The target is the protein GrpE from Actinomycetes.

Target sequence: MEDRWRRALADLDNLRKRHARELERERQTERSRTAAAFLPVLDNLELALNHAGADPGAIVEGVHAVRDQAVNVLELLGYPRHAETGVAFDPARHEVIGVVQDPDTSPGTVVDVLRPGYGDGEHQLRPAAVTVAKRE

Starting binder sequence: MSEEEKKKKAKKIIKKIKKLIEEIDPLLEELADAIDKSDDETDKEGLKEIYSDLVVLKDLAEAEKKKLEEEIS

The predicted pose of the binder on its target:
Amino acid sequence: MEDRWRRALADLDNLRKRHARELERERQTERSRTAAAFLPVLDNLELALNHAGADPGAIVEGVHAVRDQAVNVLELLGYPRHAETGVAFDPARHEVIGVVQDPDTSPGTVVDVLRPGYGDGEHQLRPAAVTVAKRE
Amino acid sequence: MSEEEKKKKAKKIIKKIKKLIEEIDPLLEELADAIDKSDDETDKEGLKEIYSDLVVLKDLAEAEKKKLEEEIS
């Protein structure tokens, strides 16, 4: 009698704890989805900056400032940008899409970043698409 | 993280989003003027694409700000 009642209370508590974990997982998924919507827009702005030509006018300077502020917002939301070359490959941040020969660079070092990444590990929006130096 | 720490972090993010939007608005005005004055269709099209991307970015920033404001209200 008493053991069935205690088991029922324990089962209710375990169900409550499981539901709390499920709700937090769903909230994190929604946050990631909304933050990821920034990325295509940032990519388009960065592409425009790469094609801006030799004379950086007021508009180009303004686009740089906007891009930097948007990246800062993503960082504060928990999705830091990964676009640095010359760092060691990190599977929590990078995805290798190619290997290049670069005799001046240690093997496994990021040589090019073809597309920036945002976030780390389980809070990753996307990895940086990189090339790494080949052993040889 | 405590409820107060989450609220403080959200307010910091809201402030940064407001700064982002404040930077976008005058840039949209500059782009509109540059588009109107451009004689080169290739340059004009490039400027229009930047303009469109900034409008989308502003809309996304406004939505994220609203979401954070609802979380702390």
């Amino acid at each position: 009698m008493e053991d069935r009642w205690r088991r029922a209370l324990a089962d209710l508590d375990n169900l409550r704890k499981r539901h709390a974990r499920e709700l937090e997982r769903e909230r994190q998924t929604e946050r990631s989805r909304t933050a990821a919507a920034f990325l295509p827009v940032l990519d388009n702005l960065e592409l425009a900056l790469n094609h801006a030509g030799a004379d950086p006018g007021a508009i180009v300077e303004g686009v740089h400032a906007v891009r930097d502020q948007a990246v800062n917002v993503l960082e504060l939301l928990g999705y830091p940008r990964h676009a640095e070359t010359g760092v060691a490959f990190d599977p929590a941040r990078h995805e290798v899409i190619g290997v290049v020969q670069d005799p001046d660079t240690s093997p496994g070092t990021v040589v090019d970043v073809l597309r920036p990444g945002y976030g780390d590990g389980e809070h990753q929006l996307r990895p940086a698409a990189v090339t790494v130096a080949k052993r040889e | 993280m405590s409820e107060e720490e989450k609220k403080k972090k959200a307010k910091k993010i809201i402030k940064k989003i407001k700064k982002l939007i404040e930077e976008i608005d005058p840039l949209l005005e500059e782009l509109a003027d540059a588009i109107d004055k451009s004689d080169d269709e290739t340059d004009k099209e490039g400027l229009k694409e930047i303009y469109s991307d900034l409008v989308v970015l502003k809309d996304l920033a406004e939505a994220e700000k609203k979401k954070l404001e609802e979380e702390i209200s």

All structures and outcomes here are computed rather than measured, with effects on binding inferred from how predicted complexes and their interfaces are rated.

Trial 1 combines the binder substitutions Ile17Leu and Leu27Glu, and the variant underperforms the starting design in silico by a wide margin. Both positions lie on the binder's first helix, where Ile17 rests against target Val73 and Leu27 covers target Ile59, Gly62 and Val63. The variant has no reliable docked arrangement. Burying a carboxylate on that nonpolar patch is a likely cost, although the change at position 17 may contribute. The starting sequence remains the working design.

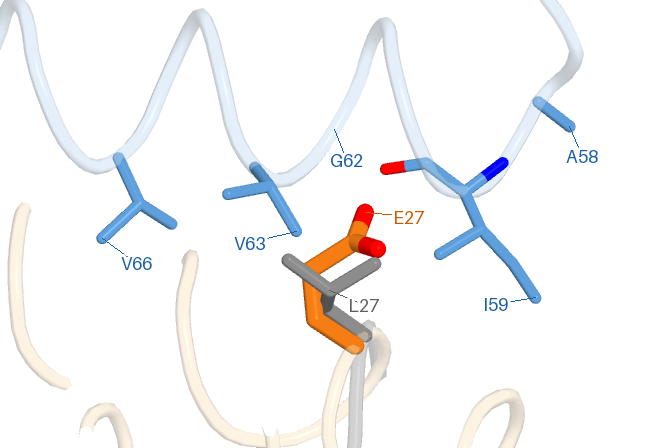
Leu27Glu beside target Ile59, Gly62 and Val63, with the old side chain in gray, the new one in orange and target residues in blue. The close-ups each come from a single predicted structure, whose polar contacts are dashed; the discussion ignores those that don't recur across predictions.

Trial 2 makes Leu47Ile on the binder's second helix and is predicted to weaken binding. Leucine grazes target Ile59, whereas isoleucine keeps no consistent contact, and binder Asp53 also stops packing against target Leu45. Moving the branch closer to the backbone preserves hydrophobicity but may disturb the local fit, so Leu47 stays.

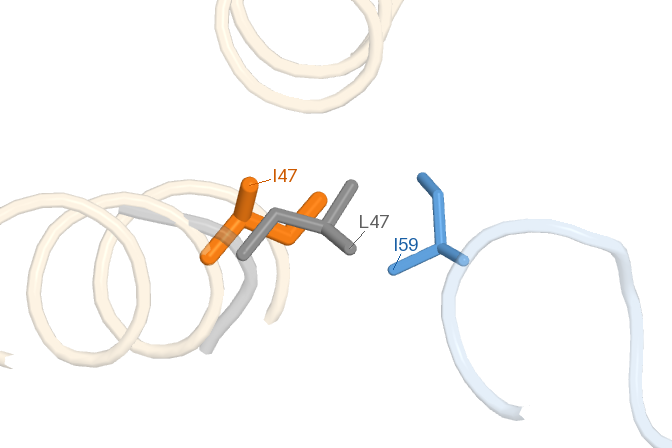
Leu47Ile near target Ile59.

In trial 3, Leu20Val and Ala61Gly together underperform badly in silico. Binder Leu20 spans target Val66, Gln69 and Ala70, but the shorter valine reaches only Gln69. On the second helix, position 61 brushes target Phe38 with either residue, though glycine tends to destabilize helices. New hydrogen bonds from binder Glu23 to target Gln69 and from binder Lys67 to target Thr34 apparently cannot make up for the lost packing or added flexibility. Neither substitution is kept.

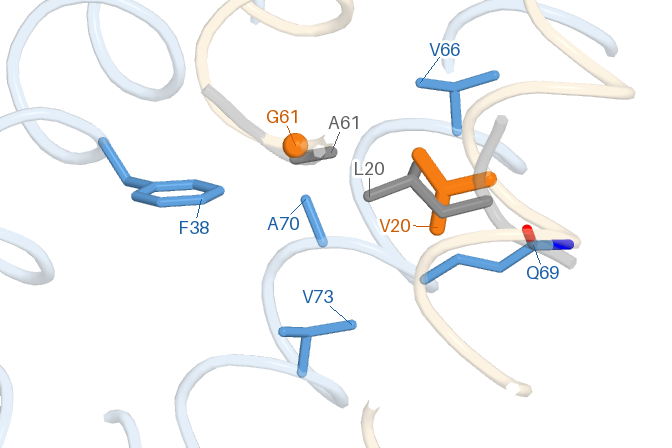
Leu20Val and Ala61Gly with target Phe38, Val66, Gln69 and Ala70.

Trial 4 pairs Leu20Ile with Glu71Lys, and predicted binding weakens sharply. The complex is too uncertain to assign new contacts. Isoleucine, branched near the backbone like valine, may fail to reproduce leucine's fit across target Val66, Gln69 and Ala70. However, binder Glu71 lies at the edge of target Arg31, where a lysine could be repelled. Either could be responsible, and both are dropped.

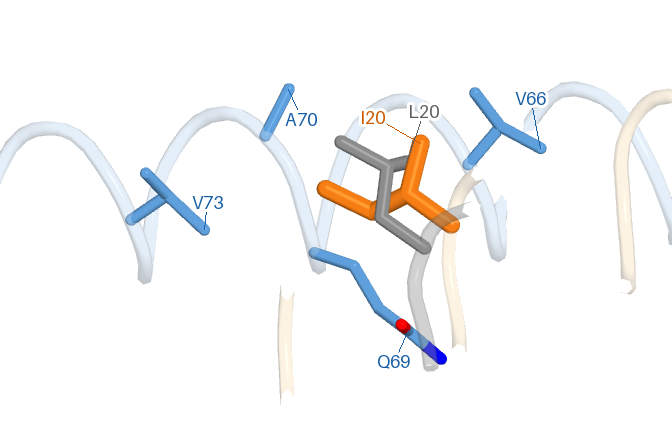
Leu20Ile among target Val66, Gln69, Ala70 and Val73.

Trial 5 introduces Ile17Val and Leu57His, which greatly underperform the working design in silico. Binder Leu57, on the second helix, sits against target Phe38, Val41 and Ala70, a nonpolar site with little to offer histidine's ring nitrogens. Valine also shortens the side chain facing target Val73. Both effects are plausible, but no dependable model of the complex emerges, and the pair is discarded.

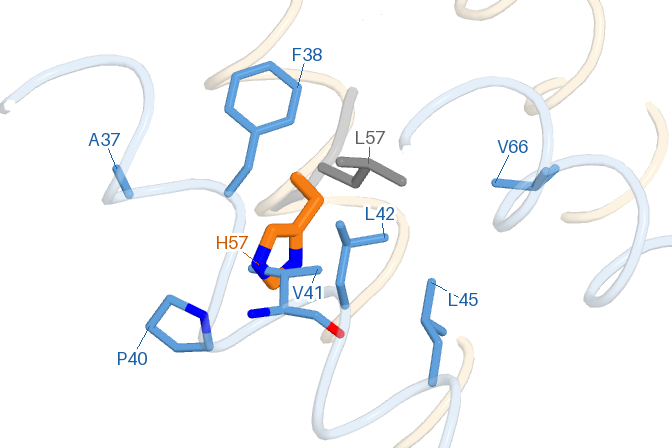
Leu57His near target Phe38 and Val41, with the variant superimposed on the working design's pose.

Trial 6 tests Leu54Lys alone and is predicted to weaken binding severely. From the second helix, binder Leu54 bridges target Leu45 and Val66. With lysine there, the binder no longer docks convincingly. The likely reason is that a charged amino group must give up its surrounding water to lie between hydrophobic side chains that cannot compensate. Leucine is retained.

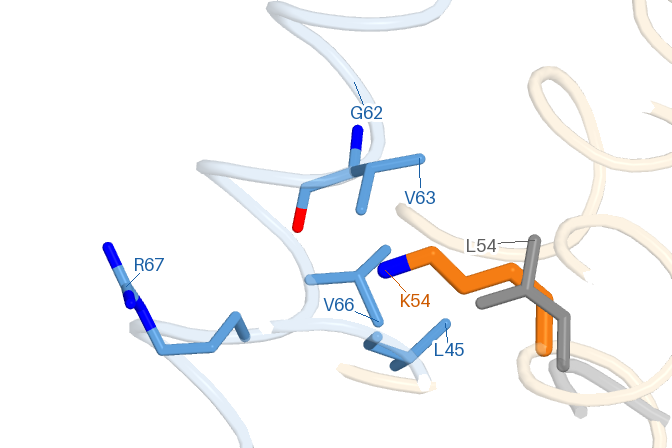
Leu54Lys near target Leu45 and Val66, with the variant overlaid on the working design's pose.

With Ala34Tyr, trial 7 underperforms heavily in silico. Binder Ala34, late in the first helix, only skims target Ile59, and the tyrosine variant has no well-defined placement on the target. A light contact need not mean spare room: the ring may crowd the target or the binder's own helices. Alanine stays.

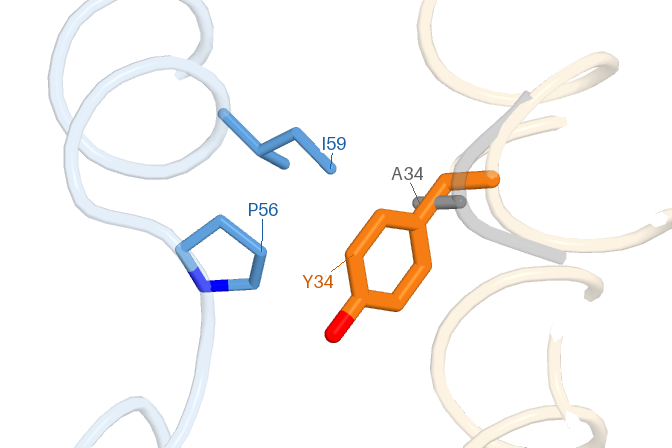
Ala34Tyr beside target Pro56 and Ile59.

Trial 8 brings together Lys12Arg and Leu57Arg, and predicted binding is much weaker. The first is a conservative exchange on the first helix, at a position that just reaches target Leu76. The second puts a bulky, charged group where leucine meets target Phe38, Val41 and Ala70, making it the likelier cause. The prediction settles on no credible complex, and neither substitution goes forward.

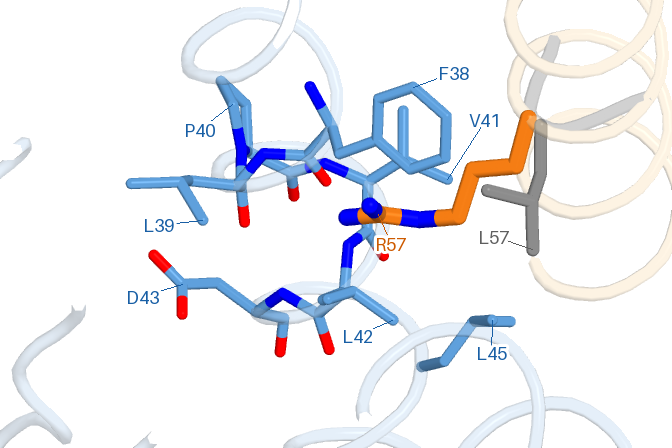
Leu57Arg near target Phe38 and Val41, with the variant placed in the working design's pose.

In trial 9, Leu27Ile underperforms in silico. Isoleucine keeps the contacts with target Gly62 and Val63 but trades target Ile59 for Val66, while binder Lys67 comes to rest on target Thr34. Since binder Leu20, Ile24 and Leu54 already cover Val66, the new contact may be worth less than the lost one. Shape seems to matter here as well as hydrophobicity, and Leu27 is kept.

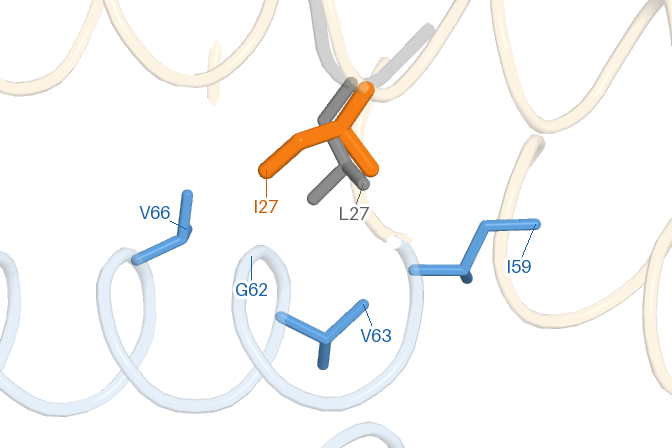
Leu27Ile against target Ile59, Gly62, Val63 and Val66.

Trial 10 makes Gly46Trp and is predicted to strengthen binding. Glycine, early in the binder's second helix, has no lasting contact with the target. Tryptophan lies against target Ala48, Ala52 and Val60 and forms a hydrogen bond to the backbone of Ala48. Small target side chains probably leave room for the broad indole ring, which can cover nonpolar surface while donating a hydrogen bond. Replacing glycine may also steady the helix. This variant becomes the working design.

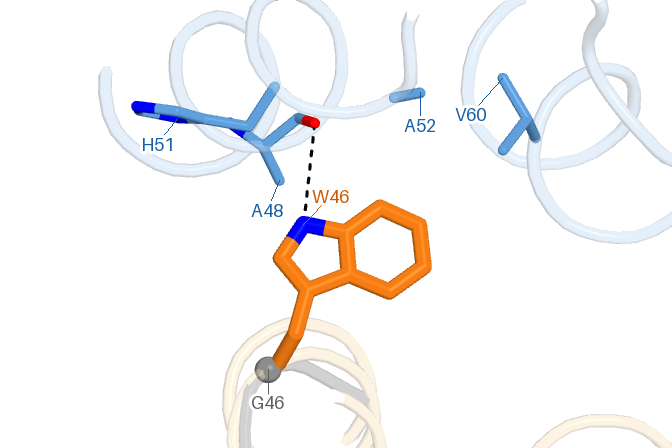
Gly46Trp with target Ala48, His51, Ala52 and Val60.

Trial 11 applies Ile17Phe and Ile24Tyr, and the result falls far short of the new working design in silico. These first-helix isoleucines contact target Val73 and Val66, respectively, and the variant cannot be placed with any certainty. Unlike position 46, both sites are already filled, so one or both rings may be too large. The isoleucines remain.

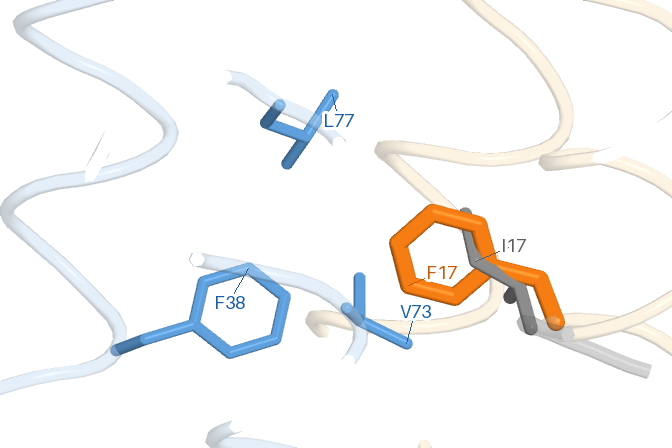
Ile17Phe near target Phe38, Val73 and Leu77, with the variant superimposed on the working design's pose.

Trial 12 combines Ile24Phe and Glu64Lys and is predicted to weaken binding greatly. In the working design, binder Glu64 on the second helix hydrogen-bonds to target Thr34 and lies against target Leu77. Lysine reverses its charge and cannot accept a hydrogen bond, while phenylalanine again brings a ring up to target Val66. No trustworthy docking is found to distinguish these explanations, and both substitutions are set aside.

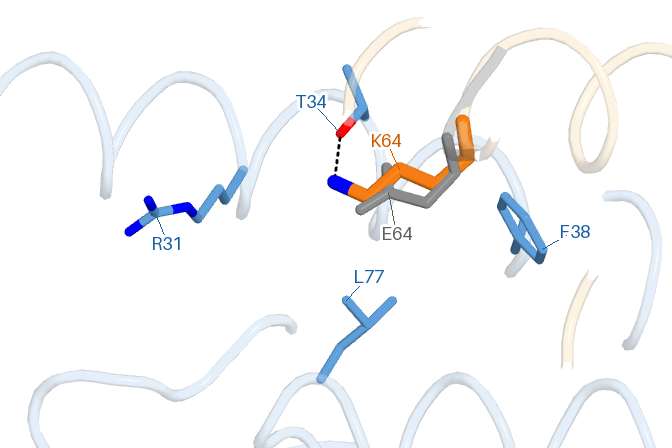
Glu64Lys with target Arg31, Thr34, Phe38 and Leu77.

In trial 13, Glu30Trp and Leu57Lys strongly underperform in silico, leaving the binder's position unresolved. Binder Glu30, on the first helix, makes only glancing contact with target Ala58 and Ile59, and tryptophan may not fit there. Lysine, like histidine and arginine before it, brings a polar group to the site formed by target Phe38, Val41 and Ala70. The pattern suggests that position 57 needs a nonpolar residue, though each variant carries a second substitution. The working design is unchanged.

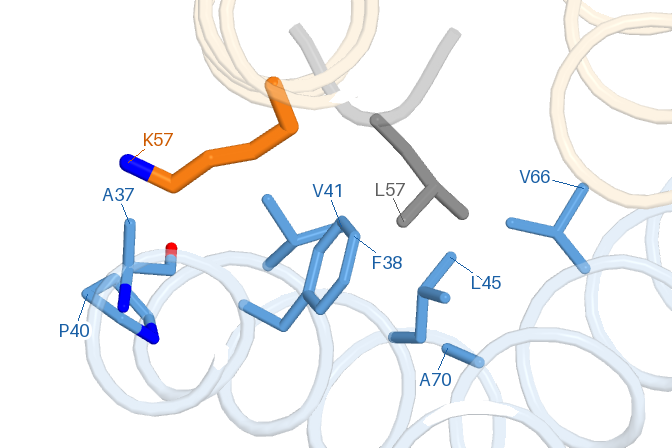
Leu57Lys among target Phe38, Val41 and Ala70.

Trial 14 pairs Leu31Tyr with Glu64Asp, and predicted binding drops steeply. Binder Leu31 meets target Ile59 from the first helix, where tyrosine may be too bulky. Aspartate preserves the charge at position 64 but is one carbon shorter, and might not reach target Thr34 or Leu77. The modelled complex is too doubtful to confirm either idea, and neither change is adopted.

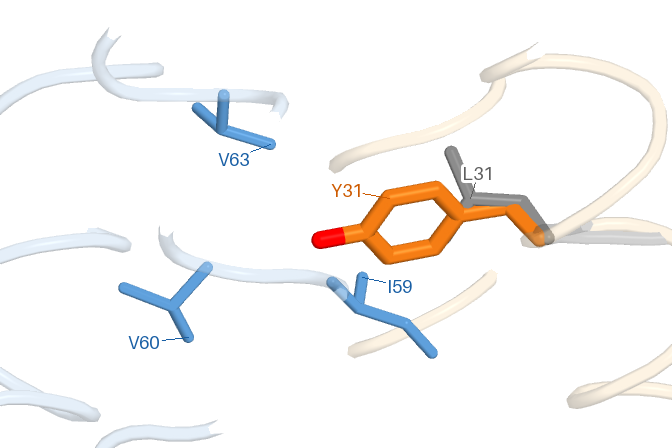
Leu31Tyr near target Ile59, Val60 and Val63.

Trial 15 introduces Glu23Thr and Ala63Lys, which outperform the working design in silico. Binder Glu23, on the first helix, now rests only on target Gln69. Threonine keeps that contact, adds a hydrogen bond to Gln69 and packs against target Val66, although the backbone of binder Leu20 loses its own hydrogen bond to Gln69. With a methyl and a hydroxyl, threonine seems suited to this boundary between nonpolar and polar surface. Position 63, on the second helix, has no stable target contact before or after, but an indirect benefit cannot be excluded. Both substitutions join the working design.

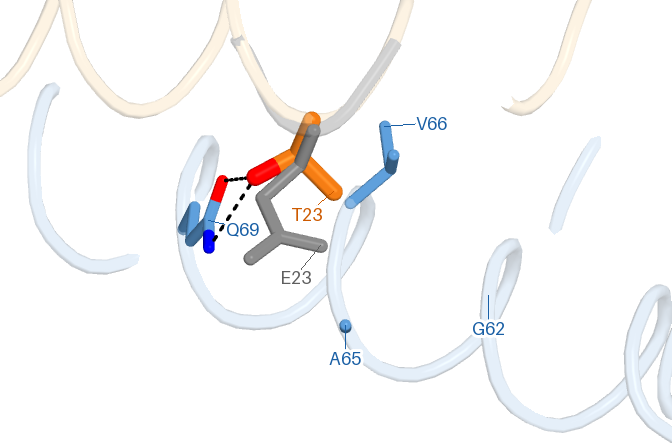
Glu23Thr beside target Gly62, Ala65, Val66 and Gln69.

With Leu20Arg and Asp53Glu, trial 16 is predicted to bind far more weakly. Arginine brings charge to leucine's largely nonpolar seat on target Val66, Gln69 and Ala70. Binder Asp53 hydrogen-bonds to target Asn44 and packs against both it and Leu45, a geometry that the longer glutamate may upset. The variant yields no convincing complex, and both original residues stay.

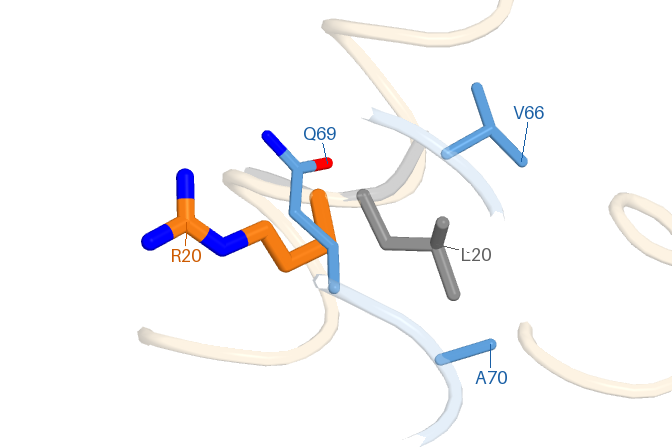
Leu20Arg near target Val66, Gln69 and Ala70, with the variant overlaid on the working design's pose.

Trial 17 makes Ile13Thr and Lys16Ala on the first helix and outperforms the working design in silico. Threonine preserves isoleucine's contacts with target Leu76 and Leu77. Alanine gives up lysine's packing on Leu76 and only brushes target Asn72, Val73 and Leu76, while binder Lys19 gains a contact with target Gln69. Smaller side chains may let the helix settle more comfortably, but the contacts do not clearly explain the gain or which substitution supplies it. Both are carried forward.

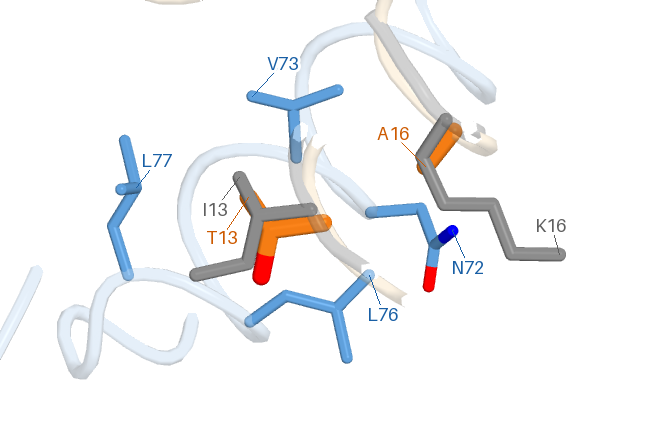
Ile13Thr and Lys16Ala with target Asn72, Val73, Leu76 and Leu77.

The best design overall carries Ile13Thr, Lys16Ala, Glu23Thr, Gly46Trp and Ala63Lys. It far outperforms the starting design in silico, and its interface is predicted with confidence.

Final binder sequence: MSEEEKKKKAKKTIKAIKKLIETIDPLLEELADAIDKSDDETDKEWLKEIYSDLVVLKDLAEKEKKKLEEEIS

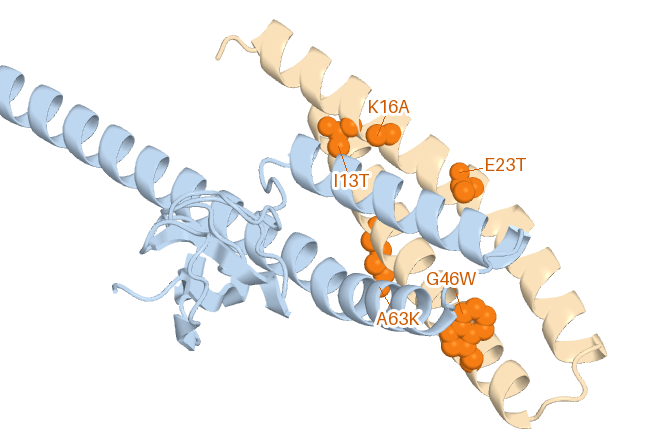
The whole final complex, with the target in pale blue, the binder in pale orange and side chains that differ from the start as orange spheres.

For this target, the predictions favor two binder helices presenting a closely fitted aliphatic surface. On the first, Ile17, Leu20, Ile24, Leu27 and Leu31 follow the target helix from Val73 back to Ile59. On the second, Leu47, Ile50, Leu54, Val56, Leu57 and Leu60 cover target Ala37, Phe38, Val41, Leu45, Ala48, Ile59, Val66 and Ala70. Leucine is preferred to isoleucine at binder positions 27 and 47.

Around that core, the predictions favor tryptophan at binder position 46, the one gain traced to a single substitution, which reaches target Ala48, Ala52 and Val60. The best model also has hydrogen bonds from binder Thr23, Asp53 and Glu64 to target Gln69, Asn44 and Thr34, respectively, and small residues at binder positions 13 and 16.

The predictions most directly disfavor lysine at binder position 54 and tyrosine at 34. Paired substitutions also caution against polar or charged groups at binder positions 20, 27 and 57, aromatic rings at 17, 24, 30 and 31, shorter or differently branched residues at 17 and 20, and changes of length or charge at 53 and 64.